Designing a nanobody against a DUF4362 domain-containing protein

The target is a DUF4362 domain-containing protein from Clostridium, possibly one domain of it, and the binder is a nanobody. The site poses a mixed chemical problem. Its helix offers greasy Val36, Leu37 and Leu38, with acidic Glu39 just beyond. Its strands present Tyr62, Tyr66, Ile67, Asn87, Arg88, Tyr89 and Val90, and its loops add Asn65 and acidic Asp105. A binder must cover the greasy and aromatic surface while answering the charges and polar groups around it. Structures and outcomes alike are computed: the effects come from predicted complexes judged at their interface, not from measurement.

Target sequence: MKFISKLFKREKPDSIIESTGLIDDKLPVCTFFDNVLLEKPSKLKVVTYSIEGIPGTRNIIYDGNYIKYIFDRFENNKSTHKEYIVNRYVKTKRGEFIHYDLYQDNKFIISMLGYRN
Starting binder sequence: QVQLQESGGGLVQAGGSLRLSCAASGSIDIIIATGWYRQAPGKEREFVAGIRLSGRTFYADSVKGRFTISRDNAKNTVYLQMNSLKPEDTAVYYCAVLLSYWSPSGIRRPDAYDYWGQGTQVTVSS

Folding the sequences together gives this model.
Amino acid sequence: MKFISKLFKREKPDSIIESTGLIDDKLPVCTFFDNVLLEKPSKLKVVTYSIEGIPGTRNIIYDGNYIKYIFDRFENNKSTHKEYIVNRYVKTKRGEFIHYDLYQDNKFIISMLGYRN
Amino acid sequence: QVQLQESGGGLVQAGGSLRLSCAASGSIDIIIATGWYRQAPGKEREFVAGIRLSGRTFYADSVKGRFTISRDNAKNTVYLQMNSLKPEDTAVYYCAVLLSYWSPSGIRRPDAYDYWGQGTQVTVSS
């Protein structure tokens, strides 16, 4: 994990794709992962709002080599920040849902829910 | 289920040329990369050349400048043009396809590939 984070060299992607975060909002997710397959640096930005109007964010950033998955949440007066950098993913269908299972080599790191297929 | 069929192998004199083909068929959603590997008797299988969906190409140092990998998307076929062949190029040549995303370096990892062809013999006489 730490070795890979030192290799992630770009903070500004060539493309920023915004998503509503709704499970039926398939197009932004598909567009982002199409860019990954074409080796085009991109960012998938998901901004959701609590009932109080406070934004939460998930950001998935591709730099042409690695994928960084950033999860930020404000809950119960606590800030949570989780960050993963991986070199592989497997697109997996589980029931009606598409997941992106993120790996470093052969080690499973985290499953990212993509969309309802 | 993907099936790979190599063709184009054979016997050739040193300095000659061959073109290998790797035709993919079956239930194919997307091919992330196609790689060529070779294995000589008594040696480990080694990376030769690869092409990614993006069109980016990769070569082993031993073949760079002599071999060219290309792709015909209409035919689901990847070619390896092998020029200036040497006796050291004698091996069974295998194609393989990568169906899940790996970072670009993954093209050189045999364990990243999901399906392999049966191989085609290339023999270069001195």

Residues are numbered sequentially along each chain, not by an antibody scheme. In the starting binder, Arg52 and Arg56 in CDR2 form salt bridges with target Glu39, and CDR3 lies along the strands. Each step changes the best design so far, "the incumbent".

Step 1. The mutation is Tyr101Trp, in CDR3. Tyr101 packs against target Val36 and Tyr89, and its side chain hydrogen-bonds to Tyr62 and to the backbone of Asn65. When introduced into this binder, Tyr101Trp is predicted to improve binding to the target by a large margin, so it becomes the incumbent. Trp101 gives up both side-chain hydrogen bonds but packs on Val36, Tyr62, Ile67, Asn87, Arg88 and Tyr89, keeping its backbone pairing with Tyr89. The likely reason is size: the larger aromatic ring covers more of the strands.

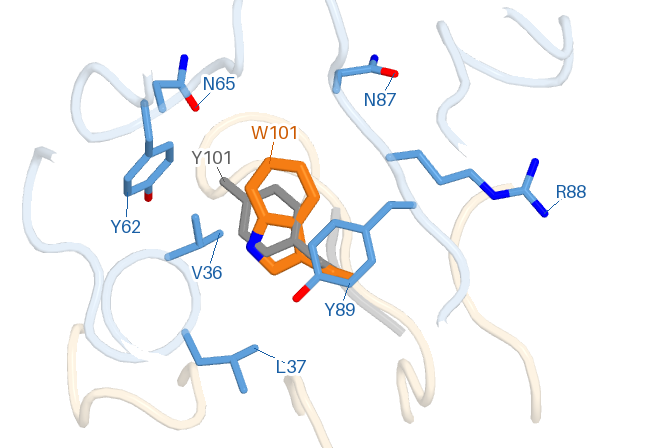
Tyr101Trp beside target Val36, Tyr62, Arg88 and Tyr89, with the old side chain gray, the new one orange and the target blue. Throughout, dashed lines are the polar contacts of just the one model drawn; the text follows the consensus of the predictions, so the two can differ.

Step 2. Four mutations enter together: Ala33Gly in CDR1, and Leu99Thr, Trp101Tyr and Ser103Gly in CDR3. Ala33 and Leu99 have no steady target contact; Trp101 has the broad packing just described, and Ser103 packs on target Tyr66 and Asn87. By the model's reckoning, the combined variant is a weaker binder than the incumbent, which stays. Tyr101 loses Tyr62, Ile67 and Asn87, though it reaches Leu37, while Gly103 keeps only its backbone bond to Asn87. Reduced side-chain coverage may explain the result, but the four changes cannot be separated.

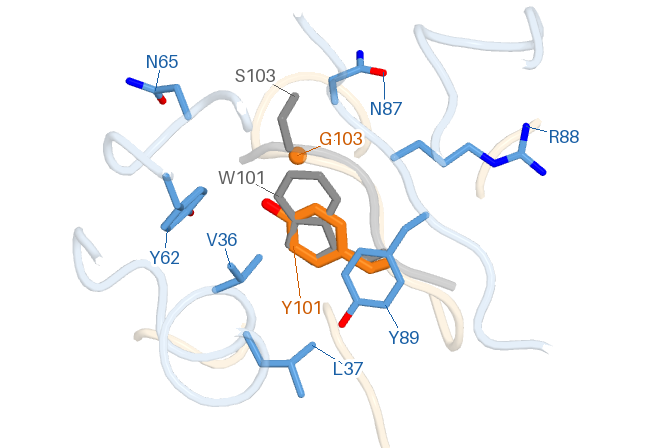
Trp101Tyr and Ser103Gly near target Val36, Leu37, Asn87 and Tyr89.

Step 3. The mutations are Leu53Ile and Arg56Tyr in CDR2, with Ser100Gly and Ser105Arg in CDR3. Leu53 packs on target Leu37 and Arg56 pairs with Glu39; Ser100 and Ser105 make only marginal contacts. Entry — the four-mutation variant, binder against the target: a predicted regression from the incumbent, which is retained. Ile53 still packs on Leu37, but Tyr56 has only a glancing contact with Glu39, and Arg105 adds little. Losing a positive charge opposite Glu39 is a plausible cause, though not an isolated one.

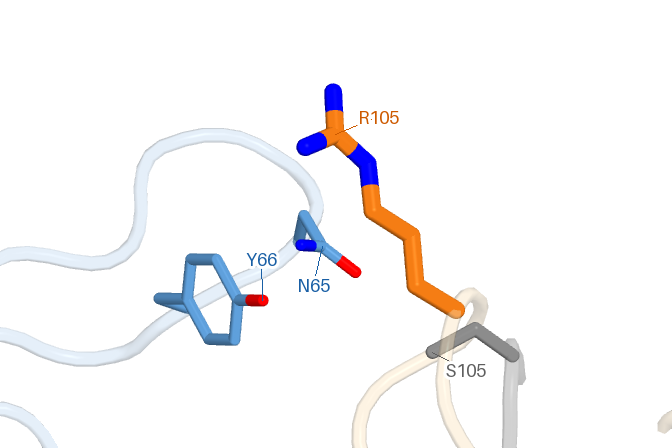
Ser105Arg near target Asn65 and Tyr66.

Step 4. The mutations are Ser54Asp, Arg56Gln, Ser100Asn and Ser103Glu. Ser54 packs on target Leu38 and Glu39 and hydrogen-bonds to Glu39; Arg56 forms its salt bridge there; Ser103 packs on Tyr66 and Asn87. The interaction between the target and this variant is predicted to suffer badly, and the incumbent stands. Asp54 and Gln56 both lose their hold on Glu39, and Glu103 keeps only the backbone bond to Asn87. Binder Ile32 gains packing on Leu37. Placing Asp near acidic Glu39 while removing an Arg probably makes the local charge unfavorable.

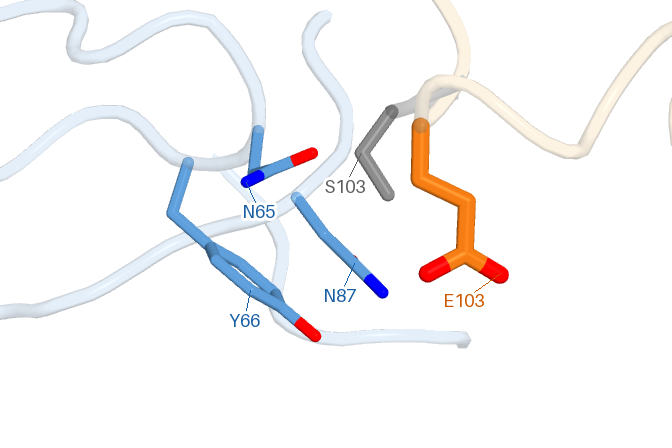
Ser103Glu near target Asn65, Tyr66 and Asn87.

Step 5. The mutations are Ser54Tyr, Arg56Phe, Trp101Tyr and Pro104Asp. In the incumbent, Ser54 and Arg56 engage target Glu39, Trp101 spans the strands, and Pro104 packs on Glu39 and Asn65. When introduced together into this binder, these mutations are predicted to impair binding to the target severely, so none is kept. Tyr54 packs on Leu37 and Leu38, and Phe56 on Glu39, but Tyr101 retains packing only on Val36 and Tyr89. Asp104 sits near Glu39, where repulsion between like charges may contribute.

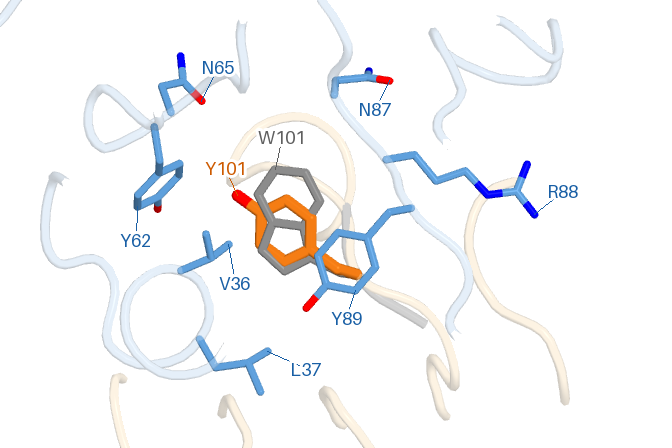
Trp101Tyr near target Val36, Tyr62, Arg88 and Tyr89.

Step 6. Trp101Leu is made alone, replacing the side chain that packs on target Val36, Tyr62, Ile67, Asn87, Arg88 and Tyr89. By the model's reckoning, the Trp101Leu variant is a far weaker binder than the incumbent, which remains in place. The model settles on no reliable placement for this variant, so its contacts cannot be read. A fair inference is that Leu, smaller and not aromatic, cannot replace Trp's broad surface.

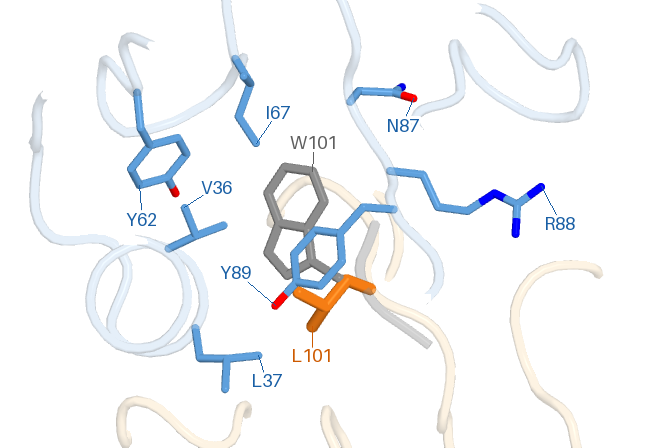
Trp101Leu near target Val36, Tyr62, Ile67, Arg88 and Tyr89.

Step 7. Ser103Gly is now tested alone. Ser103 packs on target Tyr66 and Asn87 and pairs with Asn87 through the backbone. Entry — Ser103Gly, binder against the target: predicted to be about level with the incumbent, which is kept. Gly103 loses the packing but retains the backbone pairing, and Trp101 gains contact with Leu37. The backbone bond, which needs no side chain, may be the more useful part of this position.

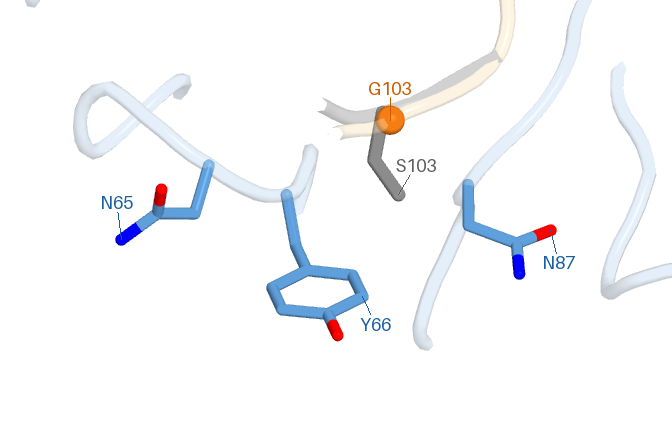
Ser103Gly near target Asn65, Tyr66 and Asn87.

Step 8. The mutations are Ile32Thr in CDR1, with Ser100Thr, Gly106Ala and Arg108Gly in CDR3. Ile32 and Ser100 lie at the edge of contact, near target Leu37 and near Tyr89 and Val90 respectively; Gly106 and Arg108 touch nothing steadily. The interaction between the target and this variant is predicted to benefit, and all four mutations carry forward in a new incumbent. Thr100 hydrogen-bonds to Arg88 and packs on Val90, while Arg52 adds packing on Glu39. Thr's extra methyl alongside its hydroxyl suits this mixed spot, but the gain belongs to the set.

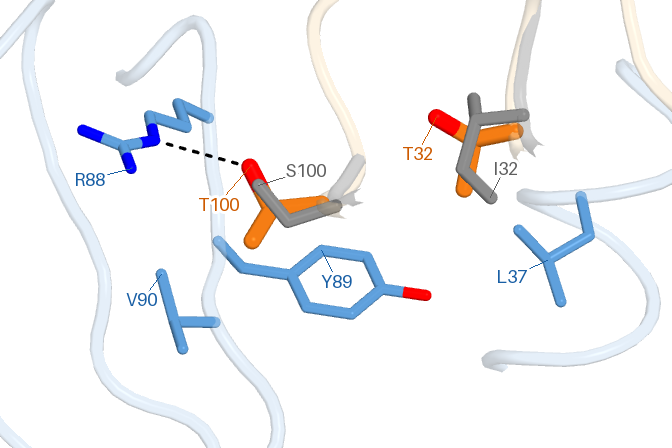
Ile32Thr and Ser100Thr near target Leu37, Arg88, Tyr89 and Val90.

Step 9. The mutations are Arg52His, Leu53Pro, Ser105Asn and Arg109Tyr. Arg52 pairs with target Glu39 and Arg109 with target Asp105; Leu53 packs on Leu37, and Ser105 hydrogen-bonds to Asn65 through both side chain and backbone. When introduced together into this binder, they are predicted to impair binding to the target severely; the incumbent stays. The binder shifts on the target. His52 moves to Leu37, Pro53 has only slight contact there, and Asn105 and Tyr109 find no steady partner. The loss of two salt bridges is a likely contributor.

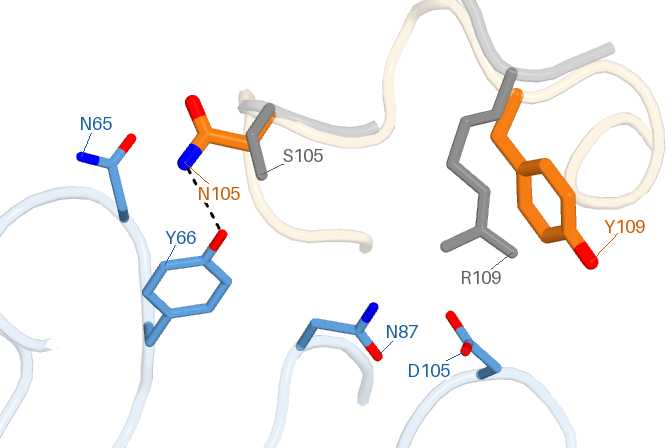
Ser105Asn and Arg109Tyr near target Asn65, Tyr66, Asn87 and Asp105.

Step 10. The mutations are Leu53Ile, Trp101Lys, Ser103Thr and Pro104Asp. Leu53 packs on target Leu37, Trp101 covers the strands, Ser103 packs on Asn65, Tyr66 and Asn87, and Pro104 touches Glu39 and Asn65. By the model's reckoning, this variant is a far weaker binder than the incumbent, which is unchanged. No dependable placement emerges, so there are no new contacts to interpret. Lys101 would bring positive charge toward Arg88, and Asp104 negative charge toward Glu39; both are plausible liabilities.

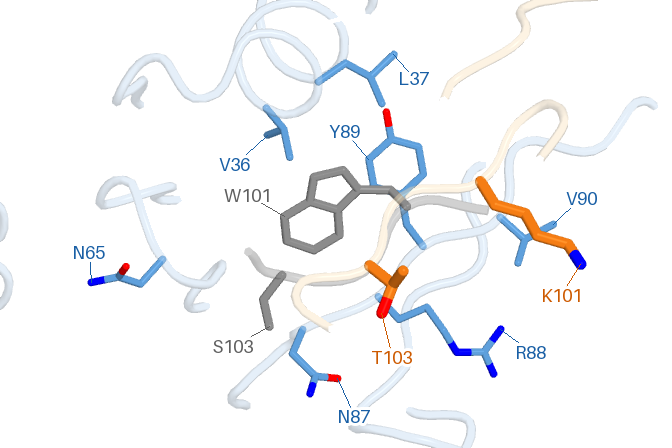
Trp101Lys and Ser103Thr near target Val36, Asn87, Arg88 and Tyr89.

Step 11. The mutations are Arg56Lys, Trp101Gly, Pro104Gly and Arg109Tyr. They replace a salt bridge to target Glu39, the broad Trp surface, packing on Glu39 and Asn65, and a salt bridge to target Asp105. Entry — the four-mutation variant, binder against the target: a predicted regression from the incumbent, which holds. The binder shifts: Lys56 and Tyr109 still pack on their acidic partners but form no salt bridge, and Gly101 has only marginal contacts. Gly104 gains a backbone bond to Asn87, and Trp102 reaches Val36. Such gains probably do not replace the lost aromatic surface.

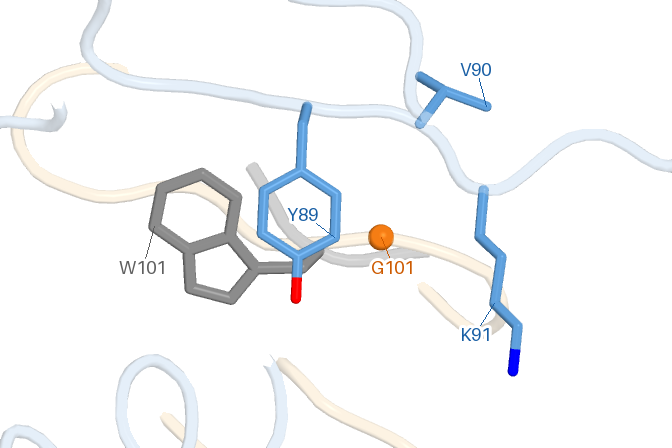
Trp101Gly near target Tyr89, Val90 and Lys91, with the old binder laid onto the new pose.

Step 12. The mutations are Arg52Phe, Trp101Phe, Trp102Leu and Ser103Phe. Arg52 pairs with target Glu39, Trp101 spans the strands, Trp102 packs on Asn87, Arg88 and Asp105, and Ser103 packs on Asn65, Tyr66 and Asn87. The interaction between the target and this variant is predicted to suffer greatly, leaving the incumbent in place. Phe101 now packs on Asn87, Arg88 and Asp105, while Leu102 takes over much of Trp101's former ground. Phe52 packs on Phe8 and Glu39 without a salt bridge. A smaller, non-aromatic residue at the center is one plausible weakness.

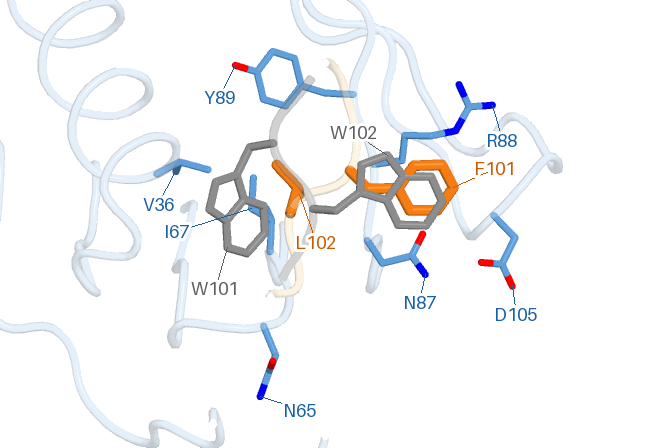
Trp101Phe and Trp102Leu near target Val36, Ile67, Arg88, Tyr89 and Asp105, with the old binder laid onto the new pose.

Step 13. Ser105Asp is made alone, at the CDR3 position whose side chain and backbone both hydrogen-bond to target Asn65. When introduced into this binder, Ser105Asp is predicted to have almost no effect on binding to the target, and the incumbent is kept. Binder Asp105 hydrogen-bonds to Tyr66 instead. Trp101 gains Leu37, while Trp102, Ser103 and Pro104 each lose a packing contact. One polar contact seems to substitute for another.

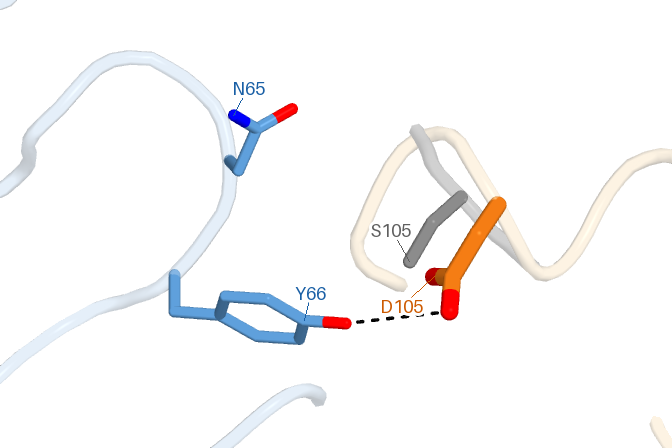
Ser105Asp near target Asn65 and Tyr66.

Step 14. The mutations are Ile30Val in CDR1, Ser54Arg in CDR2, and Thr100Leu and Ser105Glu in CDR3. Ile30 has marginal contact with target Leu37; Ser54 engages Leu38 and Glu39; Thr100 bonds to Arg88 and packs on Val90; Ser105 bonds to Asn65. By the model's reckoning, this variant is a far weaker binder than the incumbent, which remains. The binder shifts. Arg54 contacts Leu38 rather than Glu39, Arg56 loses its salt bridge, and Leu100 keeps only Val90. Glu105 gains bonds to Tyr66 and Asn87. The weakened hold on Glu39 may outweigh them.

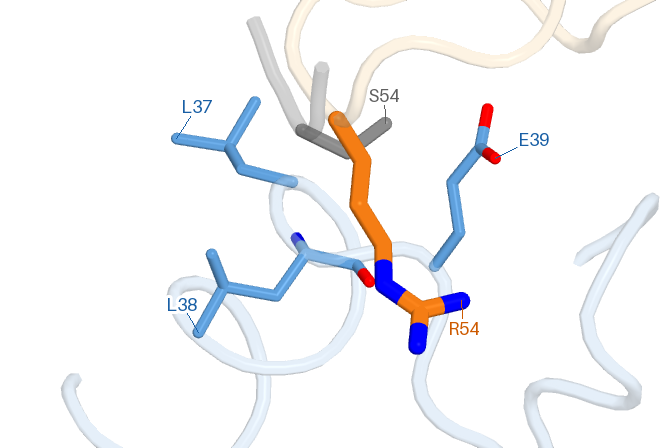
Ser54Arg near target Leu37, Leu38 and Glu39.

Step 15. Pro104Leu is made alone; Pro104 packs on target Glu39 and Asn65. Entry — Pro104Leu, binder against the target: predicted to show little change from the incumbent, which stays. Leu104 keeps Asn65 packing and adds a backbone hydrogen bond to it, but loses Glu39. Ser105 loses its bonds to Asn65, and Trp101 gains Leu37. These exchanges may roughly balance, since both side chains are nonpolar and able to pack.

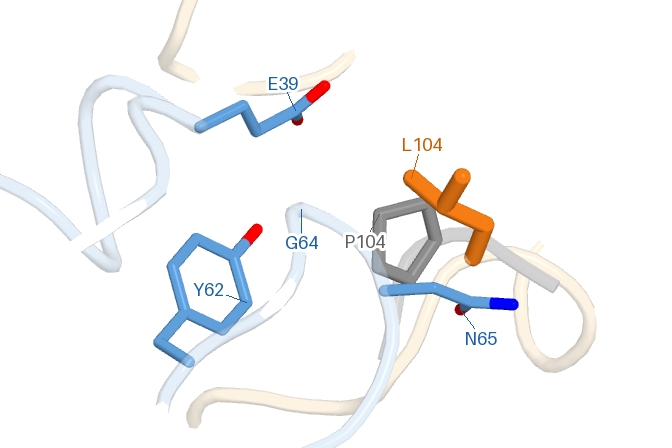
Pro104Leu near target Glu39, Tyr62, Gly64 and Asn65.

Step 16. Ser105Ala is made alone, removing the hydroxyl from the position that hydrogen-bonds to target Asn65. The interaction between the target and the Ser105Ala variant is predicted to be largely unaffected, and the incumbent is retained. Ala105 has no steady contact; Trp101 gains Leu37, while Trp102, Ser103 and Pro104 lose some packing. A polar side chain here therefore seems dispensable.

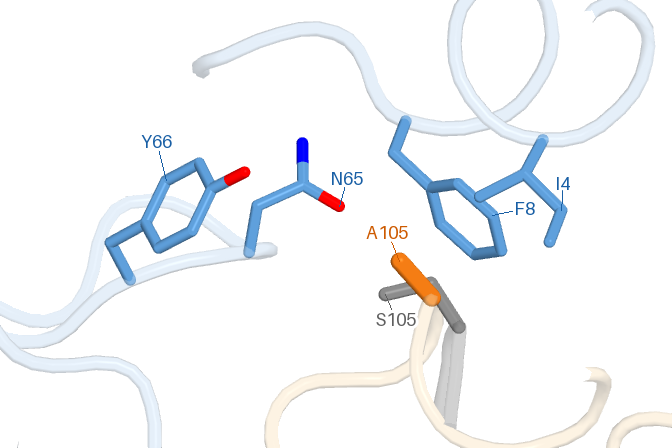
Ser105Ala near target Ile4, Phe8, Asn65 and Tyr66.

Step 17. Pro110Ala is made alone, in a part of CDR3 where Pro110 has no steady target contact. When introduced into this binder, Pro110Ala is predicted to have next to no effect on binding to the target, so the incumbent stands. Ala110 also touches nothing steadily, which fits the flat result.

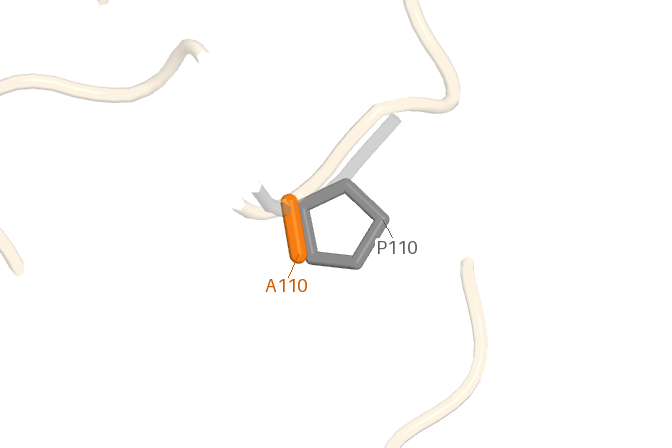
Pro110Ala, with no target residue close enough to be drawn.

The best design overall is the one from step 8. It carries Tyr101Trp, Ile32Thr, Ser100Thr, Gly106Ala and Arg108Gly, and is predicted to bind far better than the start.

Final binder sequence: QVQLQESGGGLVQAGGSLRLSCAASGSIDIITATGWYRQAPGKEREFVAGIRLSGRTFYADSVKGRFTISRDNAKNTVYLQMNSLKPEDTAVYYCAVLLTWWSPSAIGRPDAYDYWGQGTQVTVSS

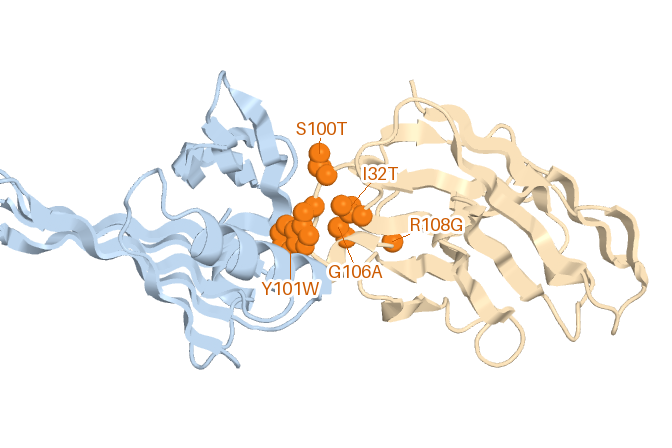
The whole final complex, with the target pale blue, the binder pale orange and the side chains that differ from the start shown as orange spheres.

What does this target want from a binder? Above all, the predictions favor Trp at binder position 101, where a large aromatic surface can lie across target Val36, Tyr62, Ile67, Asn87, Arg88 and Tyr89. Tyr and Leu each fare much worse in a direct comparison; Lys, Gly and Phe appear only in losing combinations.

Around that center, the predictions favor keeping Arg52 and Arg56 opposite target Glu39, and Arg109 opposite target Asp105. Every variant that replaces one of them loses, though always alongside other changes, so their separate worth is unproven. Ser54 and Leu53 also look worth keeping, with the same doubt. Acidic residues near Glu39 are best avoided: Asp54 and Asp104 occur only in heavily losing sets.

Thr100 suits the polar and greasy pair of Arg88 and Val90, but its share of the step 8 gain is unknown. At position 103, the backbone bond to Asn87 seems to matter more than the side chain, since Gly alone is tolerated. Positions 104, 105 and 110 look forgiving: Leu104, Asp105, Ala105 and Ala110 each change little alone. They offer room to adjust other properties, while the Trp surface and the positive charges are the features to protect.